The starting design is a 94-residue helical minibinder that lays its first helix across the target, a colicin immunity protein from Clostridium. All structures and binding effects here are computed, not measured.

Target sequence: MNNKLSREELIDLVNIIMNSGVDSKTGKEYTDSEVIRMVQIFESNITSPDGSDLIFYPDLCGLKIDASAEEIVDAGLNYKAGENN

Starting design: SQREKNQKAELKLQIALLKQQASKIILAKGGVTLEESLSPDSPLVKEVLNDPEMAERKADVKEAAKEAGYNEEETKELLKEGIREAAEEVYLAQ

Predicted complex (target, then binder):
């Protein structure tokens, strides 16, 4: 998969992944294969070496354990954009 | 708690990955009968569970299950049921 997704699309993806494959806005349940692909798409769209750990282990990646999907995506997209401080 | 939610989501993902690997092994062995797909204790499920190509997926499921609070016996049942589900899916598709 080589599709580039917008920030908002990535946020939607992460929300679905975090909610065990269920889109809370629509109630749609995604198949196992779809969720696996969503994780792969997320990882391919971010620059952070942490990958899916940003989603499942945010506290190991410098985020709060209750990091929002927005915070997770921004951490993934802006890995090198944030200089120290 | 959010940690519990995260661990359950990861466990579901790891079981899904286990099922993908199990499906590959089942197809390589020539598929599955209805009877074999009905029980987590069937000879097919046992054979797949012990296949060396499952080792990585089993390890990842065991780790995720432990993090999600499952004991060893519950984890063994999760592995067997995941493989049974993969067998059922292969049966229905063949």
């Amino acid at each position: 998969m080589n599709n580039k997704l917008s920030r908002e699309e990535l946020i939607d993806l992460v929300n679905i992944i975090m909610n065990s494959g269920v889109d809370s806005k629509t109630g749609k349940e995604y198949t196992d294969s779809e969720v696996i692909r969503m994780v792969q798409i997320f990882e391919s769209n971010i620059t952070s070496p942490d990958g899916s750990d940003l989603i499942f282990y945010p506290d190991l990646c410098g985020l709060k354990i209750d990091a929002s999907a927005e915070e997770i995506v921004d951490a993934g997209l802006n890995y090198k954009a944030g200089e120290n401080n | 708690s959010q940690r519990e939610k995260n661990q359950k989501a990861e466990l579901k993902l790891q079981i899904a990955l286990l099922k993908q690997q199990a499906s590959k092994i089942i197809l390589a062995k020539g598929g599955v009968t209805l009877e074999e797909s009905l029980s987590p204790d069937s000879p097919l499920v046992k054979e797949v569970l012990n296949d060396p190509e499952m080792a990585e997926r089993k390890a990842d499921v065991k780790e995720a299950a432990k993090e999600a609070g499952y004991n060893e016996e519950e984890t063994k049942e999760l592995l067997k049921e995941g493989i049974r589900e993969a067998a059922e899916e292969v049966y229905l598709a063949q």

Binder N6, A9, E10 and L13 gather around target F56, while L13, A16, L17 and Q20 rest against target I36. Binder R3 forms a salt bridge with target D59. Each round mutates the working design, the best so far, and is compared with it.

## Round 1

Q: Binder K8 has no steady contact, and Q20 rests on target I36. Is K8L+Q20V predicted to bind better, worse or equivalently?

A: Worse. The model cannot place this variant confidently. Valine is shorter and less suited to helices than glutamine, which may contribute.

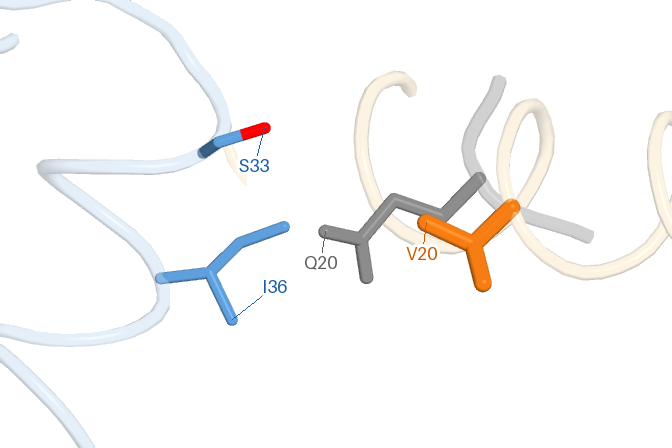
Q20V beside target S33 and I36, with the old side chain gray, the new one orange and target residues blue. The close-ups each come from a single predicted structure, whose polar contacts are dashed; a bond that most other predictions lack is treated as absent in the text.

## Round 2

Q: Binder A9 and E10 contact target F56, and E10 also touches and hydrogen-bonds to target Y57. How does A9E+E10G affect affinity?

A: Predicted affinity decreases, and no reliable pose emerges. Glutamate brings charge to a hydrophobic spot, while glycine removes a side chain and may loosen the helix.

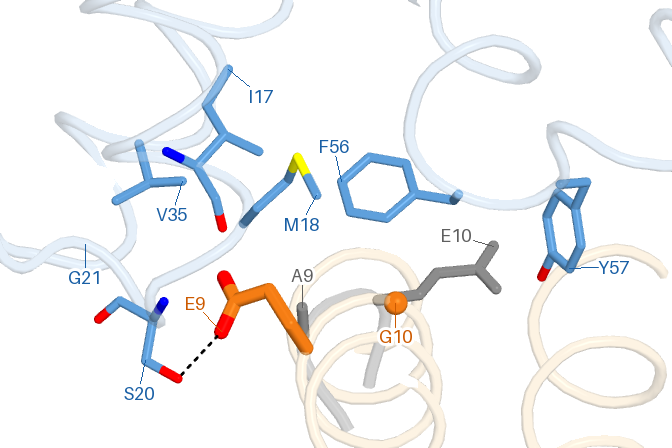
A9E+E10G near target M18, F56 and Y57.

## Round 3

Q: Binder A16 touches target D32 and I36, and L17 touches I36. What's the binding verdict on A16N+L17F?

A: Very unfavorable: much weaker predicted binding, with the pose unresolved. Two larger side chains may crowd target I36.

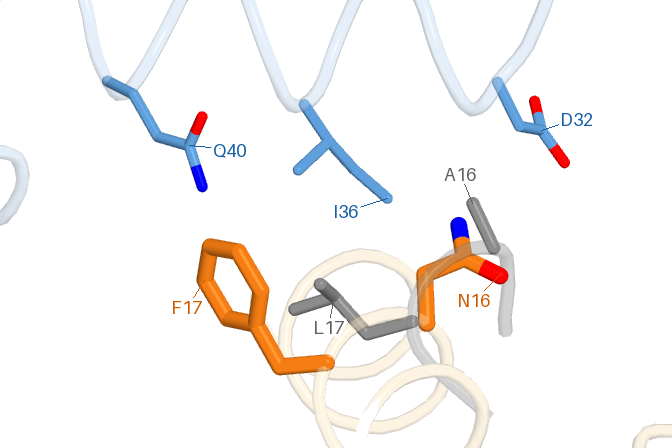
A16N+L17F with target D32, I36 and Q40.

## Round 4

Q: Binder N6 and A9 both lie against target F56. Evaluate N6S+A9G: better binder, worse binder or equivalent?

A: A worse binder, by prediction, with uncertain placement. Shrinking both residues probably leaves target F56 less covered, and glycine tends to destabilize helices.

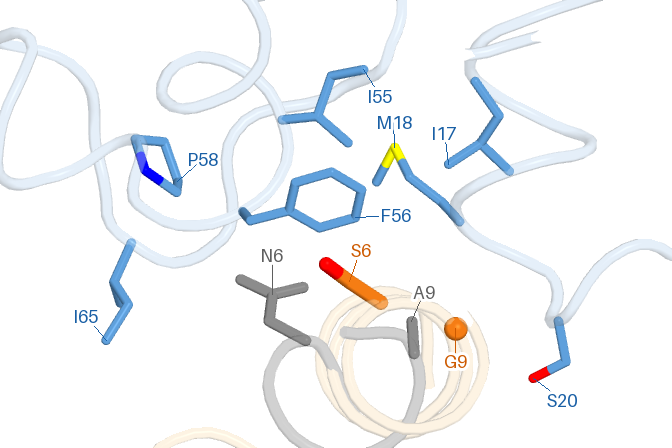
N6S+A9G near target M18, F56 and I65.

## Round 5

Q: Binder K8 lacks a stable partner, and Q20 meets target I36. Evaluate the effect of K8N+Q20W on affinity.

A: Computed affinity falls, and the model settles on no convincing pose. Neither valine nor tryptophan at position 20 has helped, though both came with the loss of K8.

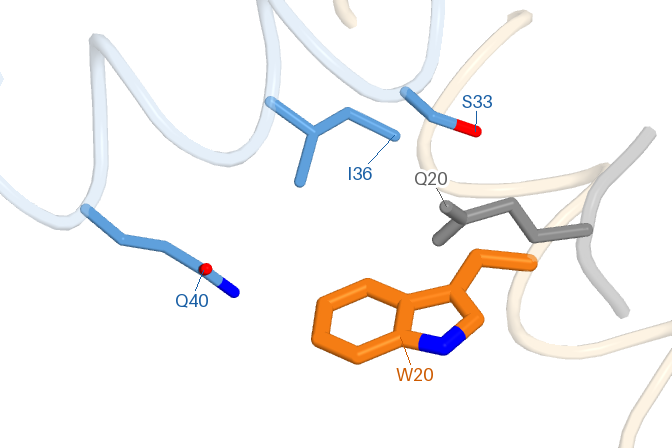
Q20W with target S33, I36 and Q40.

## Round 6

Q: Binder K8 holds no lasting contact, and K19 grazes target D32. What's the verdict on K8S+K19Y?

A: Unfavorable: weaker modelled binding, without a dependable pose. Removing two lysines may reduce attraction to this acidic target. The starting design remains the working design.

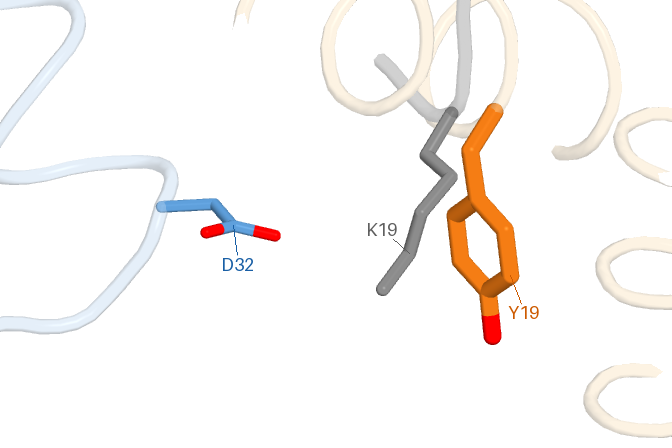
K19Y beside target D32.

## Round 7

Q: Binder Q7 brushes target Y57, and K12 hydrogen-bonds to the backbone of target S20. Is Q7Y+K12R better, worse or equivalent?

A: A far better predicted binder, and the new working design. Y7 packs against target Y57. R12 hydrogen-bonds to the backbones of target S20 and Y30 and forms a salt bridge with D32. Binder A9 gains target M18 and E67 hydrogen-bonds to Y57, though binder E89 nears the like-charged D32. Aromatic packing and arginine's many hydrogen-bond donors may both help.

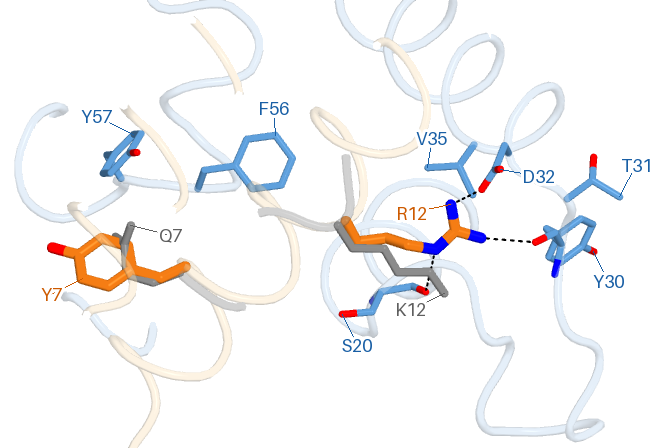
Q7Y+K12R with target S20, Y30, D32 and Y57.

## Round 8

Q: Binder E10 contacts target F56 and Y57, and L13 nestles among target I36, V39 and F56. How does E10D+L13E affect affinity?

A: Predicted affinity drops sharply, leaving no trustworthy pose. Burying glutamate in that hydrophobic patch is probably costly, and the shorter aspartate may not reach target Y57.

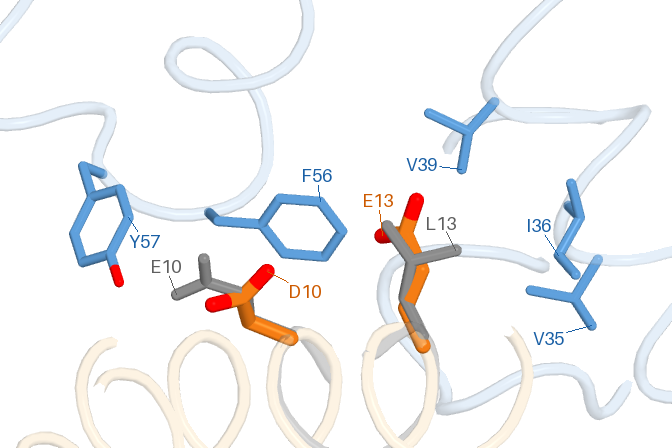
E10D+L13E laid onto the working design's pose, near target I36, V39, F56 and Y57.

## Round 9

Q: Binder R12 engages target S20, Y30 and D32, while A68, on helix 4, has no steady contact. What's the verdict on R12K+A68V?

A: Very unfavorable: much weaker computed binding. K12 keeps only target S20, and V68 finds no partner. Binder A9 loses target M18, and E10 its hydrogen bond to Y57. Lysine apparently cannot reproduce arginine's network, although valine may share the blame.

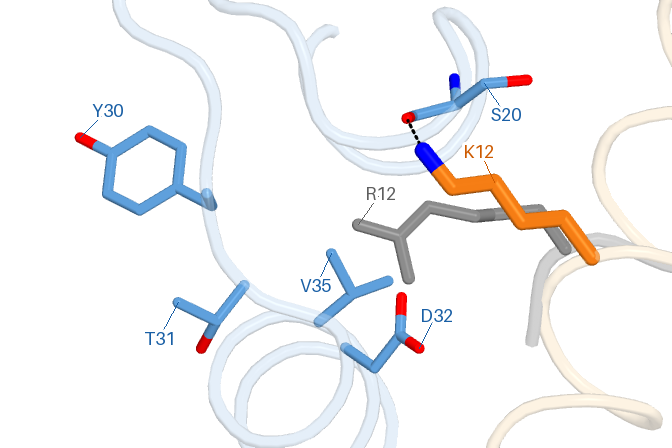
R12K with target S20, Y30 and D32.

## Round 10

Q: Binder E10 touches target F56 and hydrogen-bonds to Y57, and L13 contacts target I36, V39 and F56. Evaluate E10K+L13Y: better, worse or equivalent?

A: Far better, as predicted binding goes, and both mutations join the working design. K10 and Y13 keep the same partners, and R12 adds a hydrogen bond to the backbone of target T31. The contacts explain little of the gain; tyrosine may fill the patch more fully, and lysine may suit the target's negative charge.

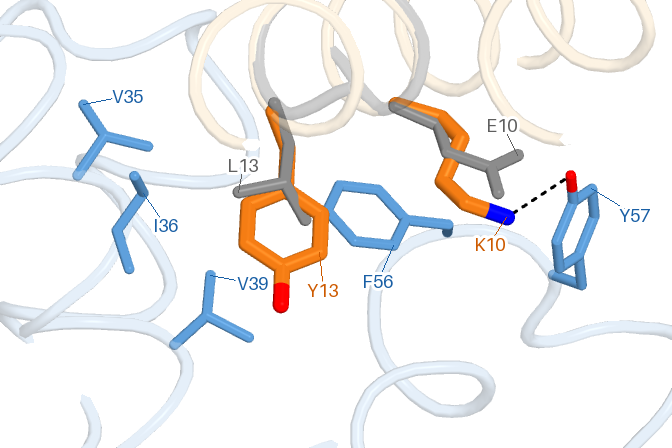
E10K+L13Y with target I36, V39, F56 and Y57.

## Round 11

Q: Binder R12 links target S20, Y30, T31 and D32, and E67, on helix 4, touches and hydrogen-bonds to target Y57. How does R12L+E67D affect affinity?

A: Modelled affinity decreases. L12 only skims target S20. D67 keeps the hydrogen bond but not the packing, and binder K10 loses its bond to target Y57. Leucine's lack of charge and side-chain donors is a likely cause.

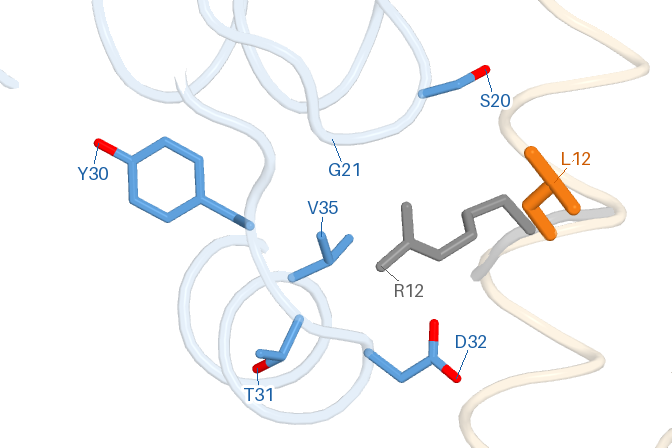
R12L near target S20, Y30, T31 and D32.

## Round 12

Q: Binder Y13 sits against target I36, V39 and F56, while Q14 has no regular contact. What's the verdict on Y13W+Q14I?

A: Favorable: stronger predicted binding, making this the working design. W13 adds target V35 to its partners, while I14 stays out of contact. Broader hydrophobic coverage plausibly outweighs R12's lost hydrogen bonds to target S20 and T31, though I14 could help indirectly.

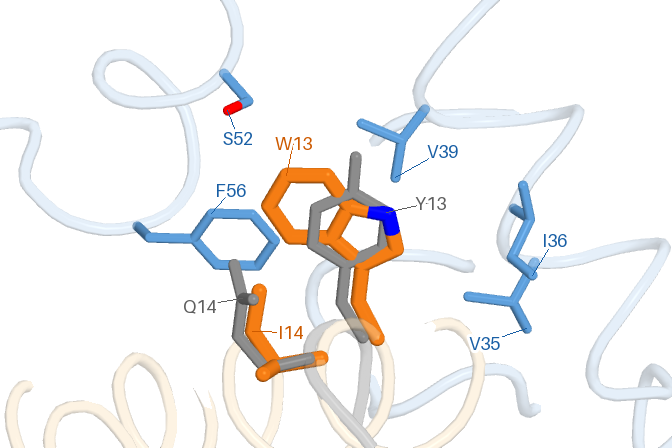
Y13W+Q14I with target V35, I36, V39 and F56.

## Round 13

Q: Binder R12 touches target S20, hydrogen-bonds to Y30 and pairs with D32, and E67 holds target Y57. Is R12Q+E67D better, worse or equivalent?

A: A far worse predicted binder. Q12 hydrogen-bonds to the backbone of target S20 but loses Y30 and D32, and D67 again gives up packing on Y57. Polarity without charge seems insufficient at position 12.

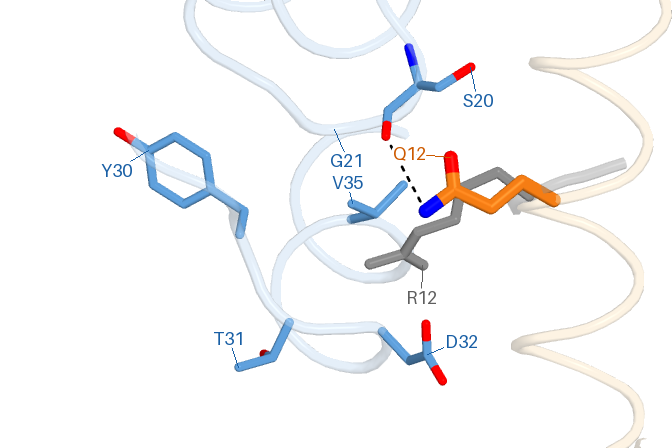
R12Q with target S20, Y30 and D32.

## Round 14

Q: Binder K8 grazes target S20, and K10 lies on target F56 and Y57, hydrogen-bonding to the latter. Evaluate the effect of K8L+K10Y on affinity.

A: Expected affinity declines. L8 still hardly reaches target S20, and Y10 keeps the packing without the hydrogen bond. Binder N6 loses target F56, E67 stops packing on Y57, and binder E85 nears the like-charged D32. Losing that bond and two positive charges may explain the result.

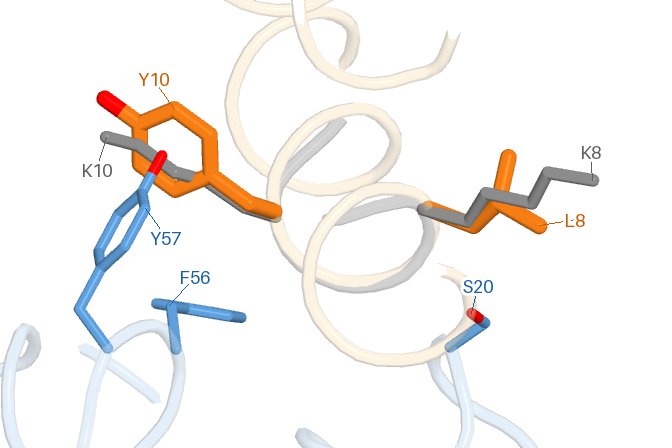
K8L+K10Y with target S20, F56 and Y57.

## Round 15

Q: Binder A16 fits against target D32 and I36, and E67 touches and hydrogen-bonds to target Y57. What's the verdict on A16R+E67L?

A: Very unfavorable: much weaker predicted binding. R16 gains target V35, a backbone hydrogen bond to S20 and a salt bridge with D32. However, L67 scarcely meets target Y57, K10 loses its bond there, and binder N6 and A9 lose target F56 and M18, respectively. Arginine's bulk may displace the helix, or the loss of E67 may dominate.

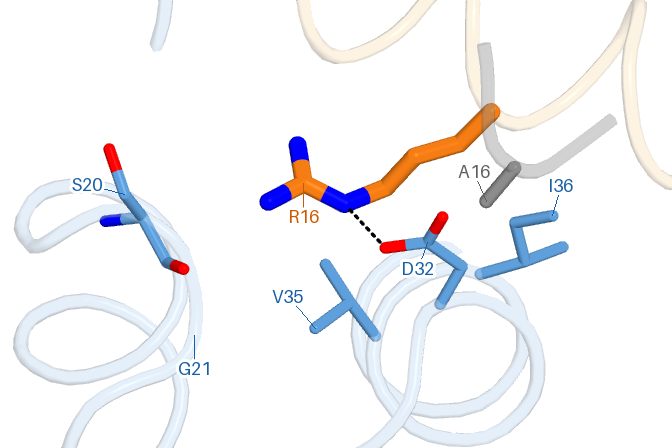
A16R with target S20, D32, V35 and I36.

## Round 16

Q: Binder A9 contacts target M18 and F56, and E67 bonds to target Y57. Evaluate A9L+E67K: better, worse or equivalent?

A: Far worse in the prediction. L9 adds target S20, and K67 still touches Y57, but neither K67 nor K10 hydrogen-bonds to it. Binder N6 loses target F56, and R12's backbone partner switches from target Y30 to S20. Leucine may wedge the helix outward, and K67 may repel binder K10.

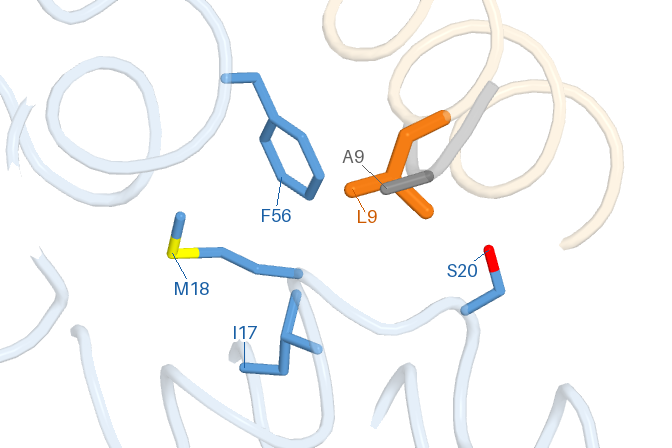
A9L with target M18, S20 and F56.

## Round 17

Q: Binder K10 and E67 both hydrogen-bond to target Y57, and K10 also touches target F56. How does K10R+E67S affect affinity?

A: Computed affinity falls steeply. R10 keeps the packing but bonds to the backbone of target F56 instead, and S67 loses contact. Binder R3 lets go of target D59 and I65, and N6 of F56. New hydrogen bonds to target S20 do not compensate, which suggests that the grip around Y57 steadies the helix.

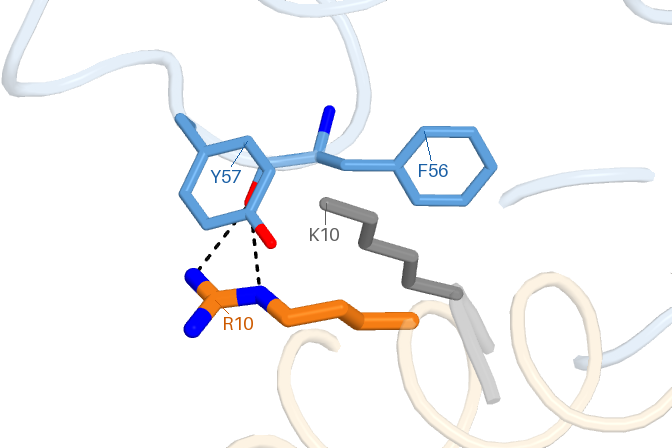
K10R with target F56 and Y57.

## Round 18

Q: Binder K5 rests on target N19, and R12 spans target S20, Y30 and D32. What's the verdict on K5R+R12T?

A: Unfavorable: weaker modelled binding. R5 only brushes target M18, and T12 retains just S20. Threonine is uncharged and probably too short to replace arginine's links.

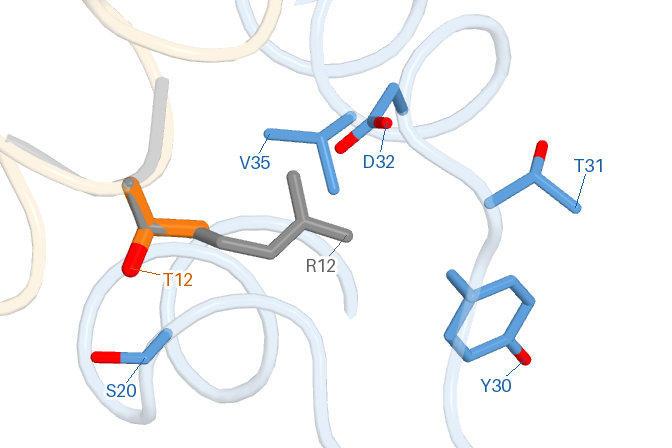
R12T with target S20, Y30 and D32.

## Round 19

Q: Binder K10 contacts target F56 and Y57, and K19 forms a salt bridge with target D32. Is K10R+K19Q better, worse or equivalent?

A: A far worse predicted binder, with no credible pose. Glutamine cannot keep the salt bridge. R10 again accompanies a large loss, though it is never tested alone.

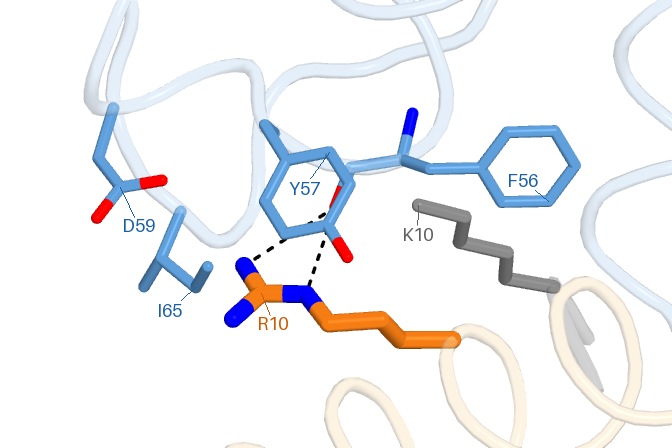
K10R near target F56, Y57 and D59.

## What this target wants

The best design comes from round 12 and carries Q7Y+E10K+K12R+L13W+Q14I. It is predicted to bind far better than the start, with a confidently modelled interface.

Final design: SQREKNYKAKLRWIIALLKQQASKIILAKGGVTLEESLSPDSPLVKEVLNDPEMAERKADVKEAAKEAGYNEEETKELLKEGIREAAEEVYLAQ

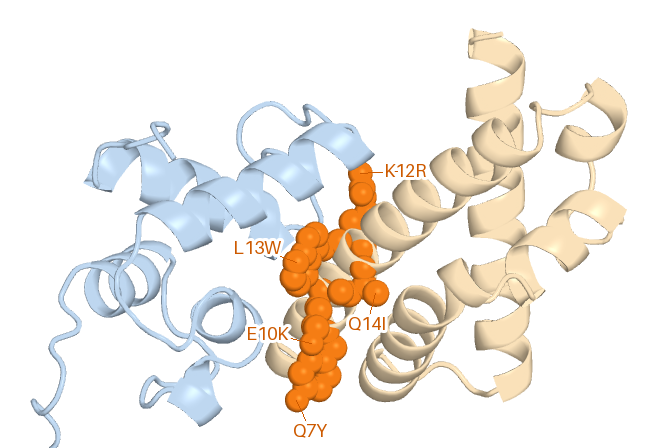
The final complex, with the target pale blue, the binder pale orange and side chains changed from the start as orange spheres.

The predictions favor a large aromatic at binder position 13, especially tryptophan, covering target V35, I36, V39 and F56. Position 12 favors arginine, which reaches both the backbone of target Y30 and the charge of D32; variants with lysine, leucine, glutamine or threonine all fare worse. Target Y57 is best held by binder Y7, K10 and E67 together. Binder R3 and K19 supply salt bridges to target D59 and D32, while N6, L17 and Q20 complete the packing.

The predictions also favor keeping alanine at binder positions 9 and 16, where larger residues can add contacts without improving the design. They argue against acidic residues in the hydrophobic patch, glycine in the binding helix, and replacing E67 or the lysines along helix 1. Because every round changes two residues, each single-position preference remains an inference.